User: What surface does this nanobody cover on its target, a PqqD family chaperone of lasso peptide biosynthesis from Oscillatoriales?

Target: MITQQSVVTIAPDRLASELEGEMVVLDLKSGAYYGLNEVGTDIWKAIEEPKSVSEVIEIVVTKYDVEKEQCKQDTIALLQELEATGLIEVKDAAMA

Starting nanobody: EVQLVESGGGLVQAGGSLRLSCVASGIDELAPSMAWYRQPPGNERDWVATIGLAITAYADSVKGRFTVSRDNAKNTLYLQMNSLEPEDTATYYCWDDEREIWGQGTLVTVSS

Backbone model:
């Protein structure tokens, strides 16, 4: 389960390129082709280095100037989608 | 009661274009993940495209020719189909991943 303390990073074996402001990602193992919308692209770029979910939320809140609690819920849902699709990896903070 | 109603299908010549719509009723907003499937005559229903909160994904057979999009204000999912081929002939279905419901389908026939 993703929490604000979870750490997210880009999954391995992905080729990414930006086209017209939106990221395009190819999964080298499956050959599946993914487009990321503007918010998804921003998150992808932010987590090119591993980041906590709380850090990702702050980046999105700051860029889009939105109410923080709603942004938190929406960002977690986006990260869950990216994890379910296989585009990111999530590690629990308790893995110290 | 939630219902998905597809429209925009019809007869089109190879190389042509069609835009399919899927209007959702009985809900305030579309599910976070929505998809298009198609069932060619005499065959199984095949996945075509998915649109989520941040992603779009496409089957290899339609990549570069089809574009999925959504208008949340209108509770409508779209499929823009370009460069149509006879092999694209199928009944196209809208799918709600969260509620696990299908639309009734819209028939697309591509003639050579």
């Amino acid at each position: 389960m993703i929490t604000q303390q979870s750490v997210v990073t880009i999954a391995p074996d992905r080729l990414a390129s930006e086209l017209e402001g939106e990221m395009v990602v190819l999964d080298l193992k499956s050959g599946a082709y993914y487009g990321l919308n503007e918010v998804g692209t921003d998150i992808w770029k932010a987590i090119e280095e591993p980041k906590s979910v709380s850090e990702v939320i702050e980046i999105v809140v700051t860029k889009y100037d939105v109410e923080k609690e709603q942004c938190k819920q929406d960002t977690i849902a986006l990260l869950q989608e990216l994890e379910a699709t296989g585009l990111i990896e999530v590690k629990d903070a308790a893995m110290a | 009661e939630v219902q998905l109603v597809e429209s925009g299908g019809g007869l089109v010549q190879a190389g042509g274009s069609l835009r399919l719509s899927c209007v959702a009723s009985g809900i305030d907003e579309l599910a976070p993940s929505m998809a298009w499937y198609r069932q060619p005559p005499g065959n199984e229903r095949d996945w075509v495209a998915t649109i989520g909160l941040a992603i779009t994904a496409y089957a290899d057979s339609v990549k570069g020719r089809f574009t999925v999009s959504r208008d949340n204000a209108k509770n409508t999912l779209y499929l823009q189909m370009n460069s149509l081929e006879p092999e694209d002939t199928a009944t196209y279905y809208c799918w709600d991943d969260e509620r696990e419901i299908w639309g009734q389908g819209t028939l697309v026939t591509v003639s050579s």

Advisor: It covers a strand and a neighbouring helix. Numbering each chain sequentially, the binder's CDR2 residues 53 to 58 run along target Y33 to N37 and meet the helix around target L78, E81 and T85. All structures and binding effects here are computed, not measured.

User: What does A54P do in the binder's CDR2?

Advisor: Predicted binding is much weaker. The alanine's backbone hydrogen bonds to target N37 and E81, whereas the variant has no reliable pose. Proline lacks a backbone NH, which probably disrupts that pairing.

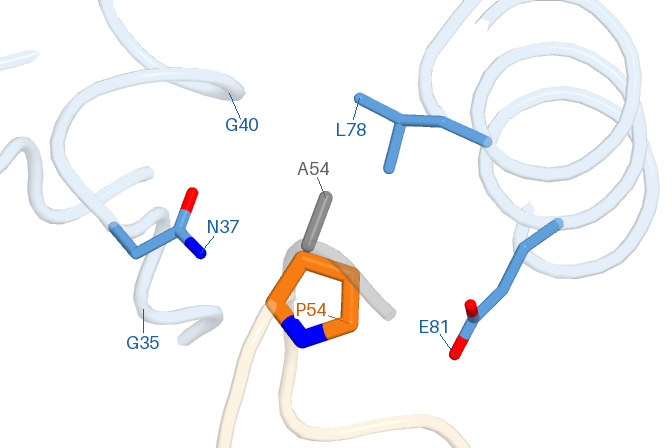
A54P near target N37 and E81, with the old side chain gray, the new one orange and target residues blue. Each close-up shows one of several predicted models, with close polar atoms joined by dashes; the text follows the consensus of the predictions, so the two can differ.

User: And G52R, in the same loop?

Advisor: It is expected to hurt. The glycine only grazes target E81, and arginine leaves the binder without a dependable placement, although its charge could in principle complement that glutamate.

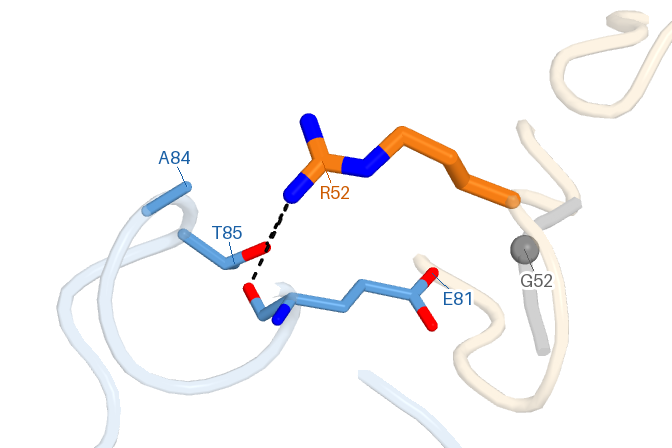
G52R beside target E81, A84 and T85.

User: What about the opposite charge, G52D?

Advisor: The modelled interaction gets much weaker, with no trustworthy pose. Repulsion between aspartate and target E81 is a plausible cause.

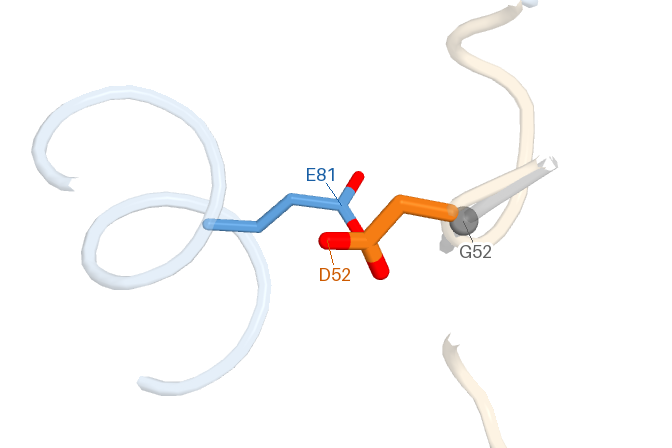
G52D, laid onto the earlier design's pose, beside target E81.

User: How does T56Y fare?

Advisor: It is predicted to strengthen binding, and gives the best design so far. Tyrosine keeps the threonine's backbone hydrogen bond to target G35, packs against G35 and L36, and adds a hydrogen bond to E22. Glycine has no side chain, so the ring probably finds room to lie against the strand.

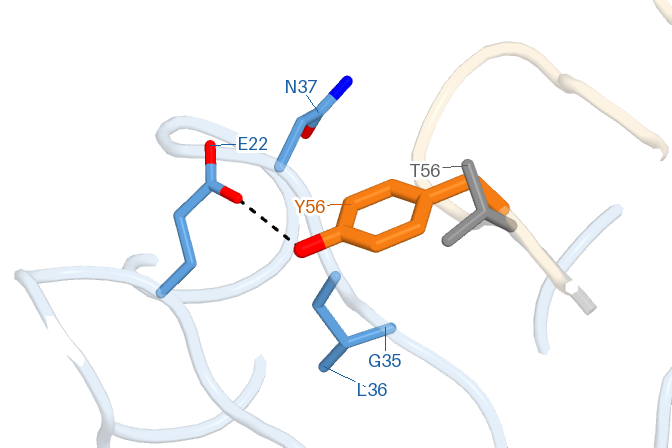
T56Y with target E22, G35 and L36.

User: With Y56 in place, what does L53D do?

Advisor: Predicted binding drops sharply, and no credible pose emerges. The leucine rests on target A77 and L78, its backbone bonding to N37 and E81. Aspartate presumably gives up that nonpolar contact while bringing negative charge near E81.

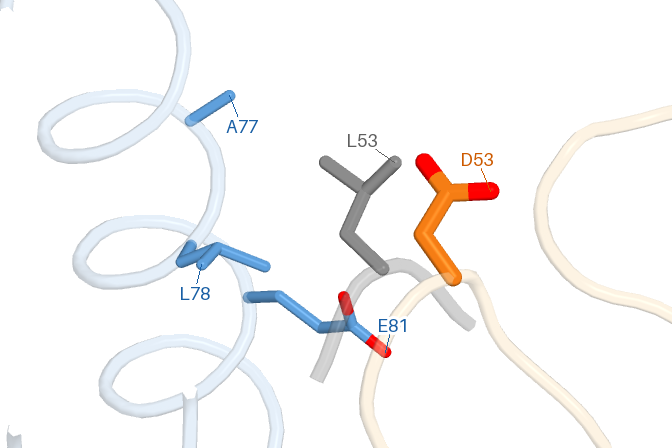
L53D near target A77, L78 and E81.

User: And L53I, A54Q and Y56S together?

Advisor: They are expected to hurt badly. All three positions normally hydrogen bond to the target through their backbone, and serine removes the ring lying on target G35. With no firm pose, the blame cannot be divided.

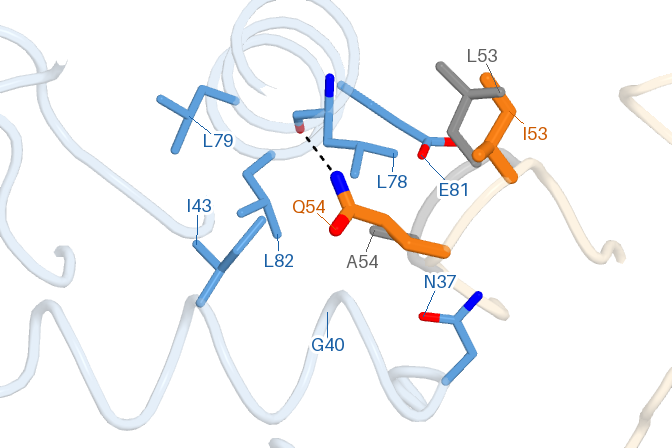
A54Q and L53I near target N37, L78 and E81.

User: What about L53Y, I55L and Y56L?

Advisor: This design is also predicted to bind far more weakly, and cannot be placed reliably. It reshapes side chains that cover both the target's helix and its strand, so staying hydrophobic seems insufficient.

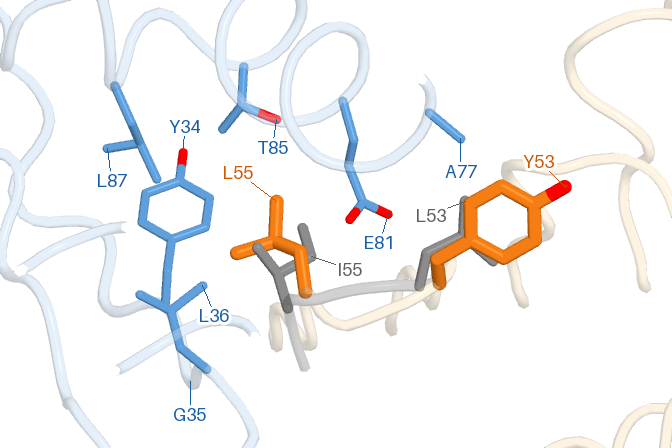
I55L and L53Y near target L36, A77, E81 and T85.

User: What does I55V do alone?

Advisor: Predicted binding is essentially unchanged, so I55 stays. Isoleucine contacts target L36, E81 and T85; valine trades T85 for Y34 and L87 and keeps the backbone bond to E81. Either branched side chain apparently fits between strand and helix.

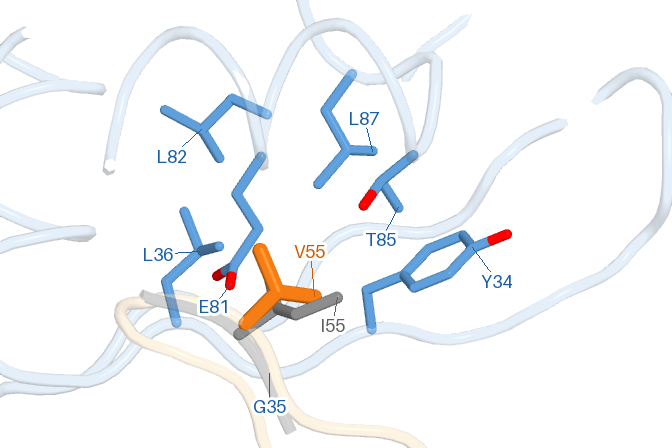
I55V among target Y34, L36, E81, T85 and L87.

User: And G52T, I55L and Y56G?

Advisor: The modelled interaction weakens greatly, leaving no convincing pose. Losing the tyrosine's contacts with target E22, G35 and L36 may contribute, but this design does not separate the mutations.

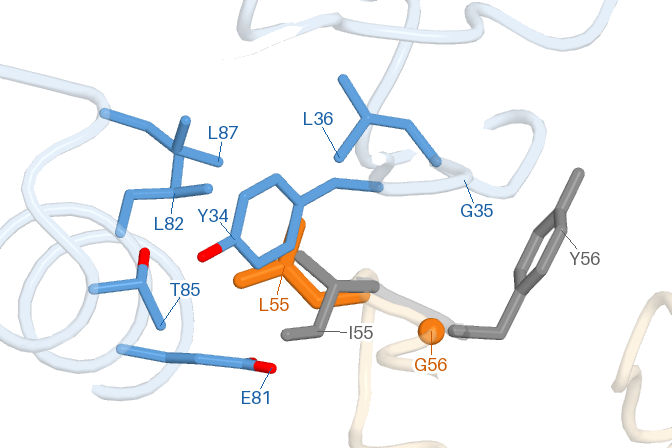
I55L and Y56G near target G35, L36 and E81.

User: How about L53P?

Advisor: Proline here is expected to hurt severely, and the binder's placement becomes uncertain. It probably distorts the backbone that bonds to target N37 and E81.

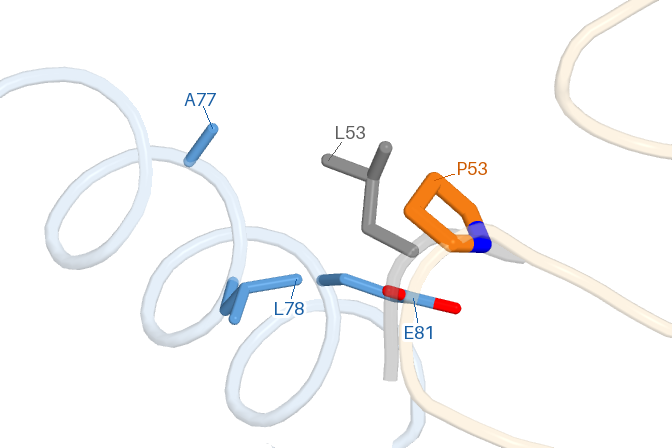
L53P beside target A77, L78 and E81.

User: What happens with P32K in CDR1, plus L53W and A54T?

Advisor: Predicted binding is much weaker, again without a settled pose. The binder's P32 only brushes target E81, while positions 53 and 54 sit against the target's N37 and helix. Crowding there is possible, though no single mutation can be blamed.

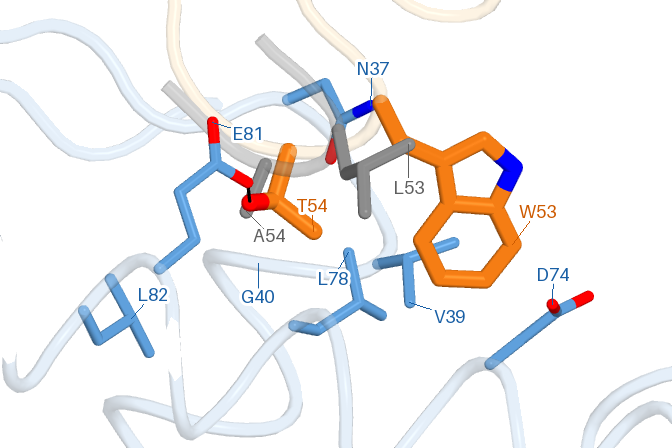
A54T and L53W near target N37, L78 and E81.

User: And L53N, A54N and A57G?

Advisor: The modelled interaction gets stronger, making this the best design so far. N54 keeps the alanine's backbone bonds, adds side-chain hydrogen bonds to target N37 and E81, and packs against N37 and L78. N53 gives up the leucine's packing, and G57 largely withdraws from target Y34.

The pose also shifts. The binder's framework W47 now meets target A32 and Y34, I55 exchanges target L36 and T85 for L82, and Y56 leaves L36. The N54 amide, able to donate and accept hydrogen bonds, is an appealing explanation, but the credit belongs to the set.

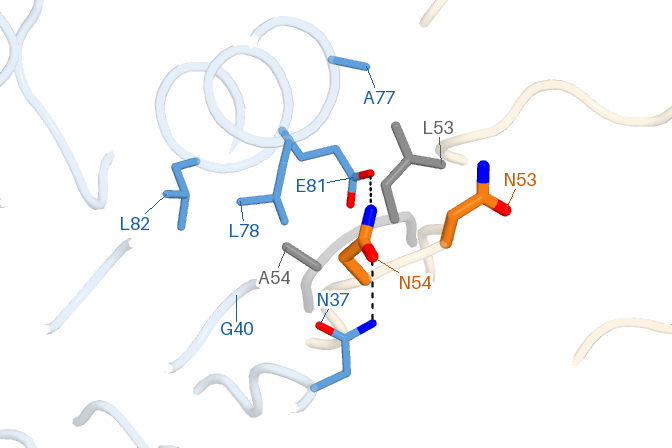
A54N and L53N with target N37, L78 and E81.

User: From that design, what does Y56G do?

Advisor: It is predicted to weaken binding greatly. The backbone bond to target G35 survives, but the ring's packing there disappears, and new contacts from binder I55 to target Y34 and L36 do not compensate. That suggests the side chain itself matters.

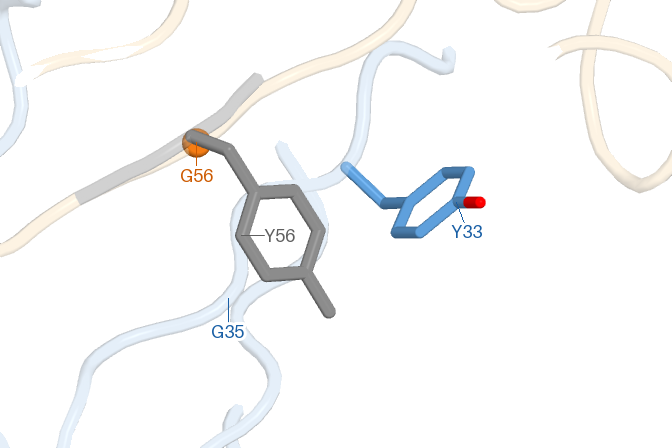
Y56G beside target Y33 and G35.

User: What about G52M?

Advisor: Predicted binding is much stronger, and this becomes the best design so far. Where glycine hardly reaches target E81, methionine lies against E81 and T85. Binder I55 gains contact with target Y34 while losing its backbone bond to E81. A flexible, uncharged chain seems to suit this helix face, although arginine and aspartate were tried before the pose shifted.

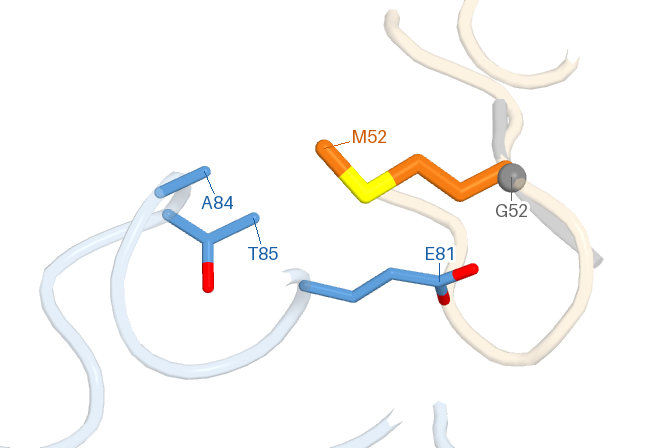
G52M against target E81, A84 and T85.

User: With M52 kept, how does G57L fare?

Advisor: It is expected to hurt a great deal, and yields no reliable pose. Glycine skims target Y33 and Y34. Since alanine fits here in the earlier pose, leucine may simply be too large.

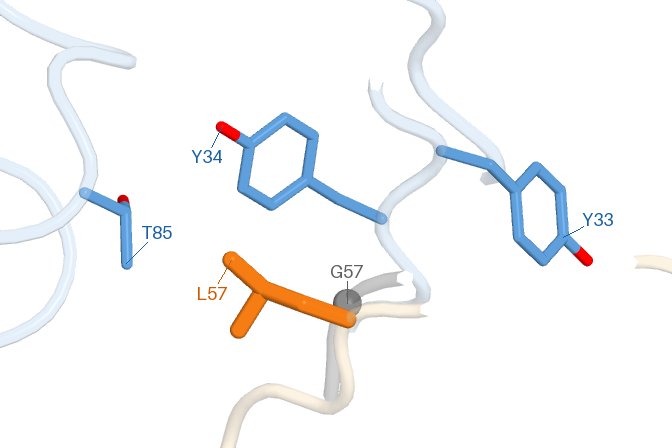
G57L near target Y33, Y34 and T85.

User: And N53F?

Advisor: The modelled interaction gets weaker. Both residues make a backbone hydrogen bond to target E81, and the ring adds no packing. The contacts do not explain the loss.

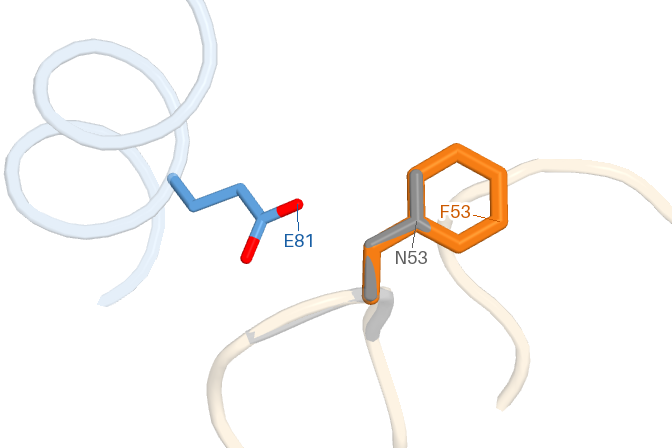
N53F beside target E81.

User: What does N54K do?

Advisor: Predicted binding falls steeply, with no dependable pose. Asparagine nestles among target N37, L78 and E81, hydrogen bonding to N37 and E81. Lysine is probably too long for that space, despite its favorable charge.

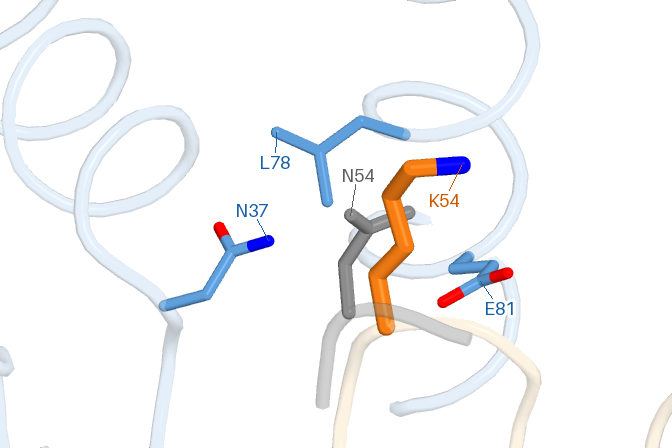
N54K among target N37, L78 and E81.

User: And Y58A?

Advisor: It is predicted to weaken binding. Alanine keeps both the backbone bond and packing with target Y33, and binder I55 regains its backbone bond to target E81, but binder W47 loses contact with target Y34. The larger ring may help seat this end of the interface.

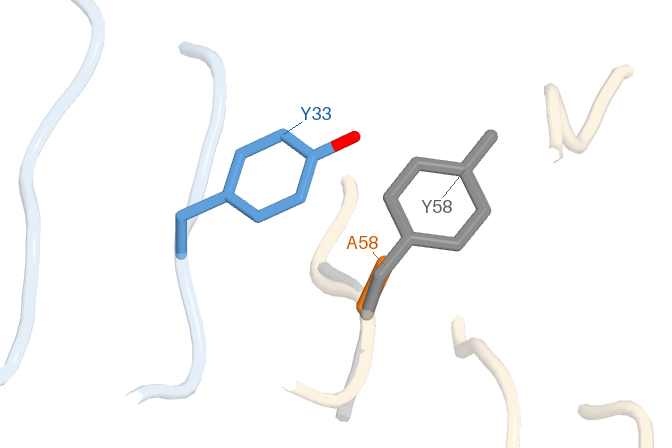
Y58A beside target Y33.

User: Which design comes out best overall?

Advisor: The one carrying G52M, L53N, A54N, T56Y and A57G. Its predicted binding is much stronger than the starting nanobody's, and its interface is modelled with confidence.

Final nanobody: EVQLVESGGGLVQAGGSLRLSCVASGIDELAPSMAWYRQPPGNERDWVATIMNNIYGYADSVKGRFTVSRDNAKNTLYLQMNSLEPEDTATYYCWDDEREIWGQGTLVTVSS

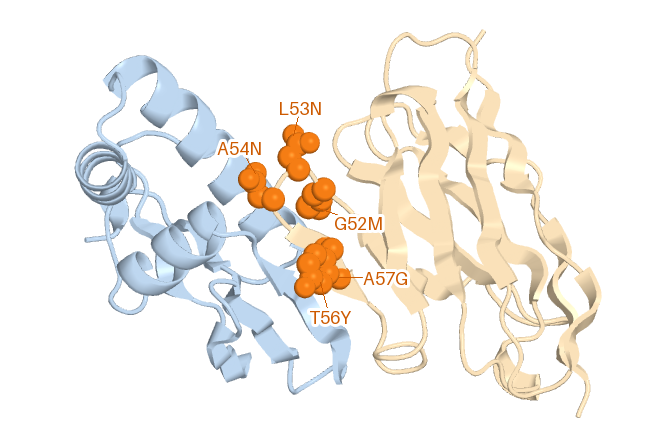
The final complex, with the target pale blue, the binder pale orange and side chains that differ from the start as orange spheres.

User: So what does this target want from a binder?

Advisor: The predictions favor a CDR2 that pairs its backbone with the target's strand, through binder N54, Y56 and Y58 to target N37, G35 and Y33. Framework W47, D60 and K63 add contacts around target G31 to Y34.

For side chains, they favor methionine at binder position 52 against target E81 and T85, a compact amide at 54 between target N37 and E81, and a branched hydrophobic residue at 55. Tyrosine suits 56 and 58, and 57 is best kept small. Asparagine at 53 is supported in combination and against phenylalanine.

They disfavor proline at 53 or 54, aspartate at 52 or 53, and removing either tyrosine ring. Positive charge near target E81 is no shortcut either: arginine at 52 and lysine at 54 are both expected to hurt.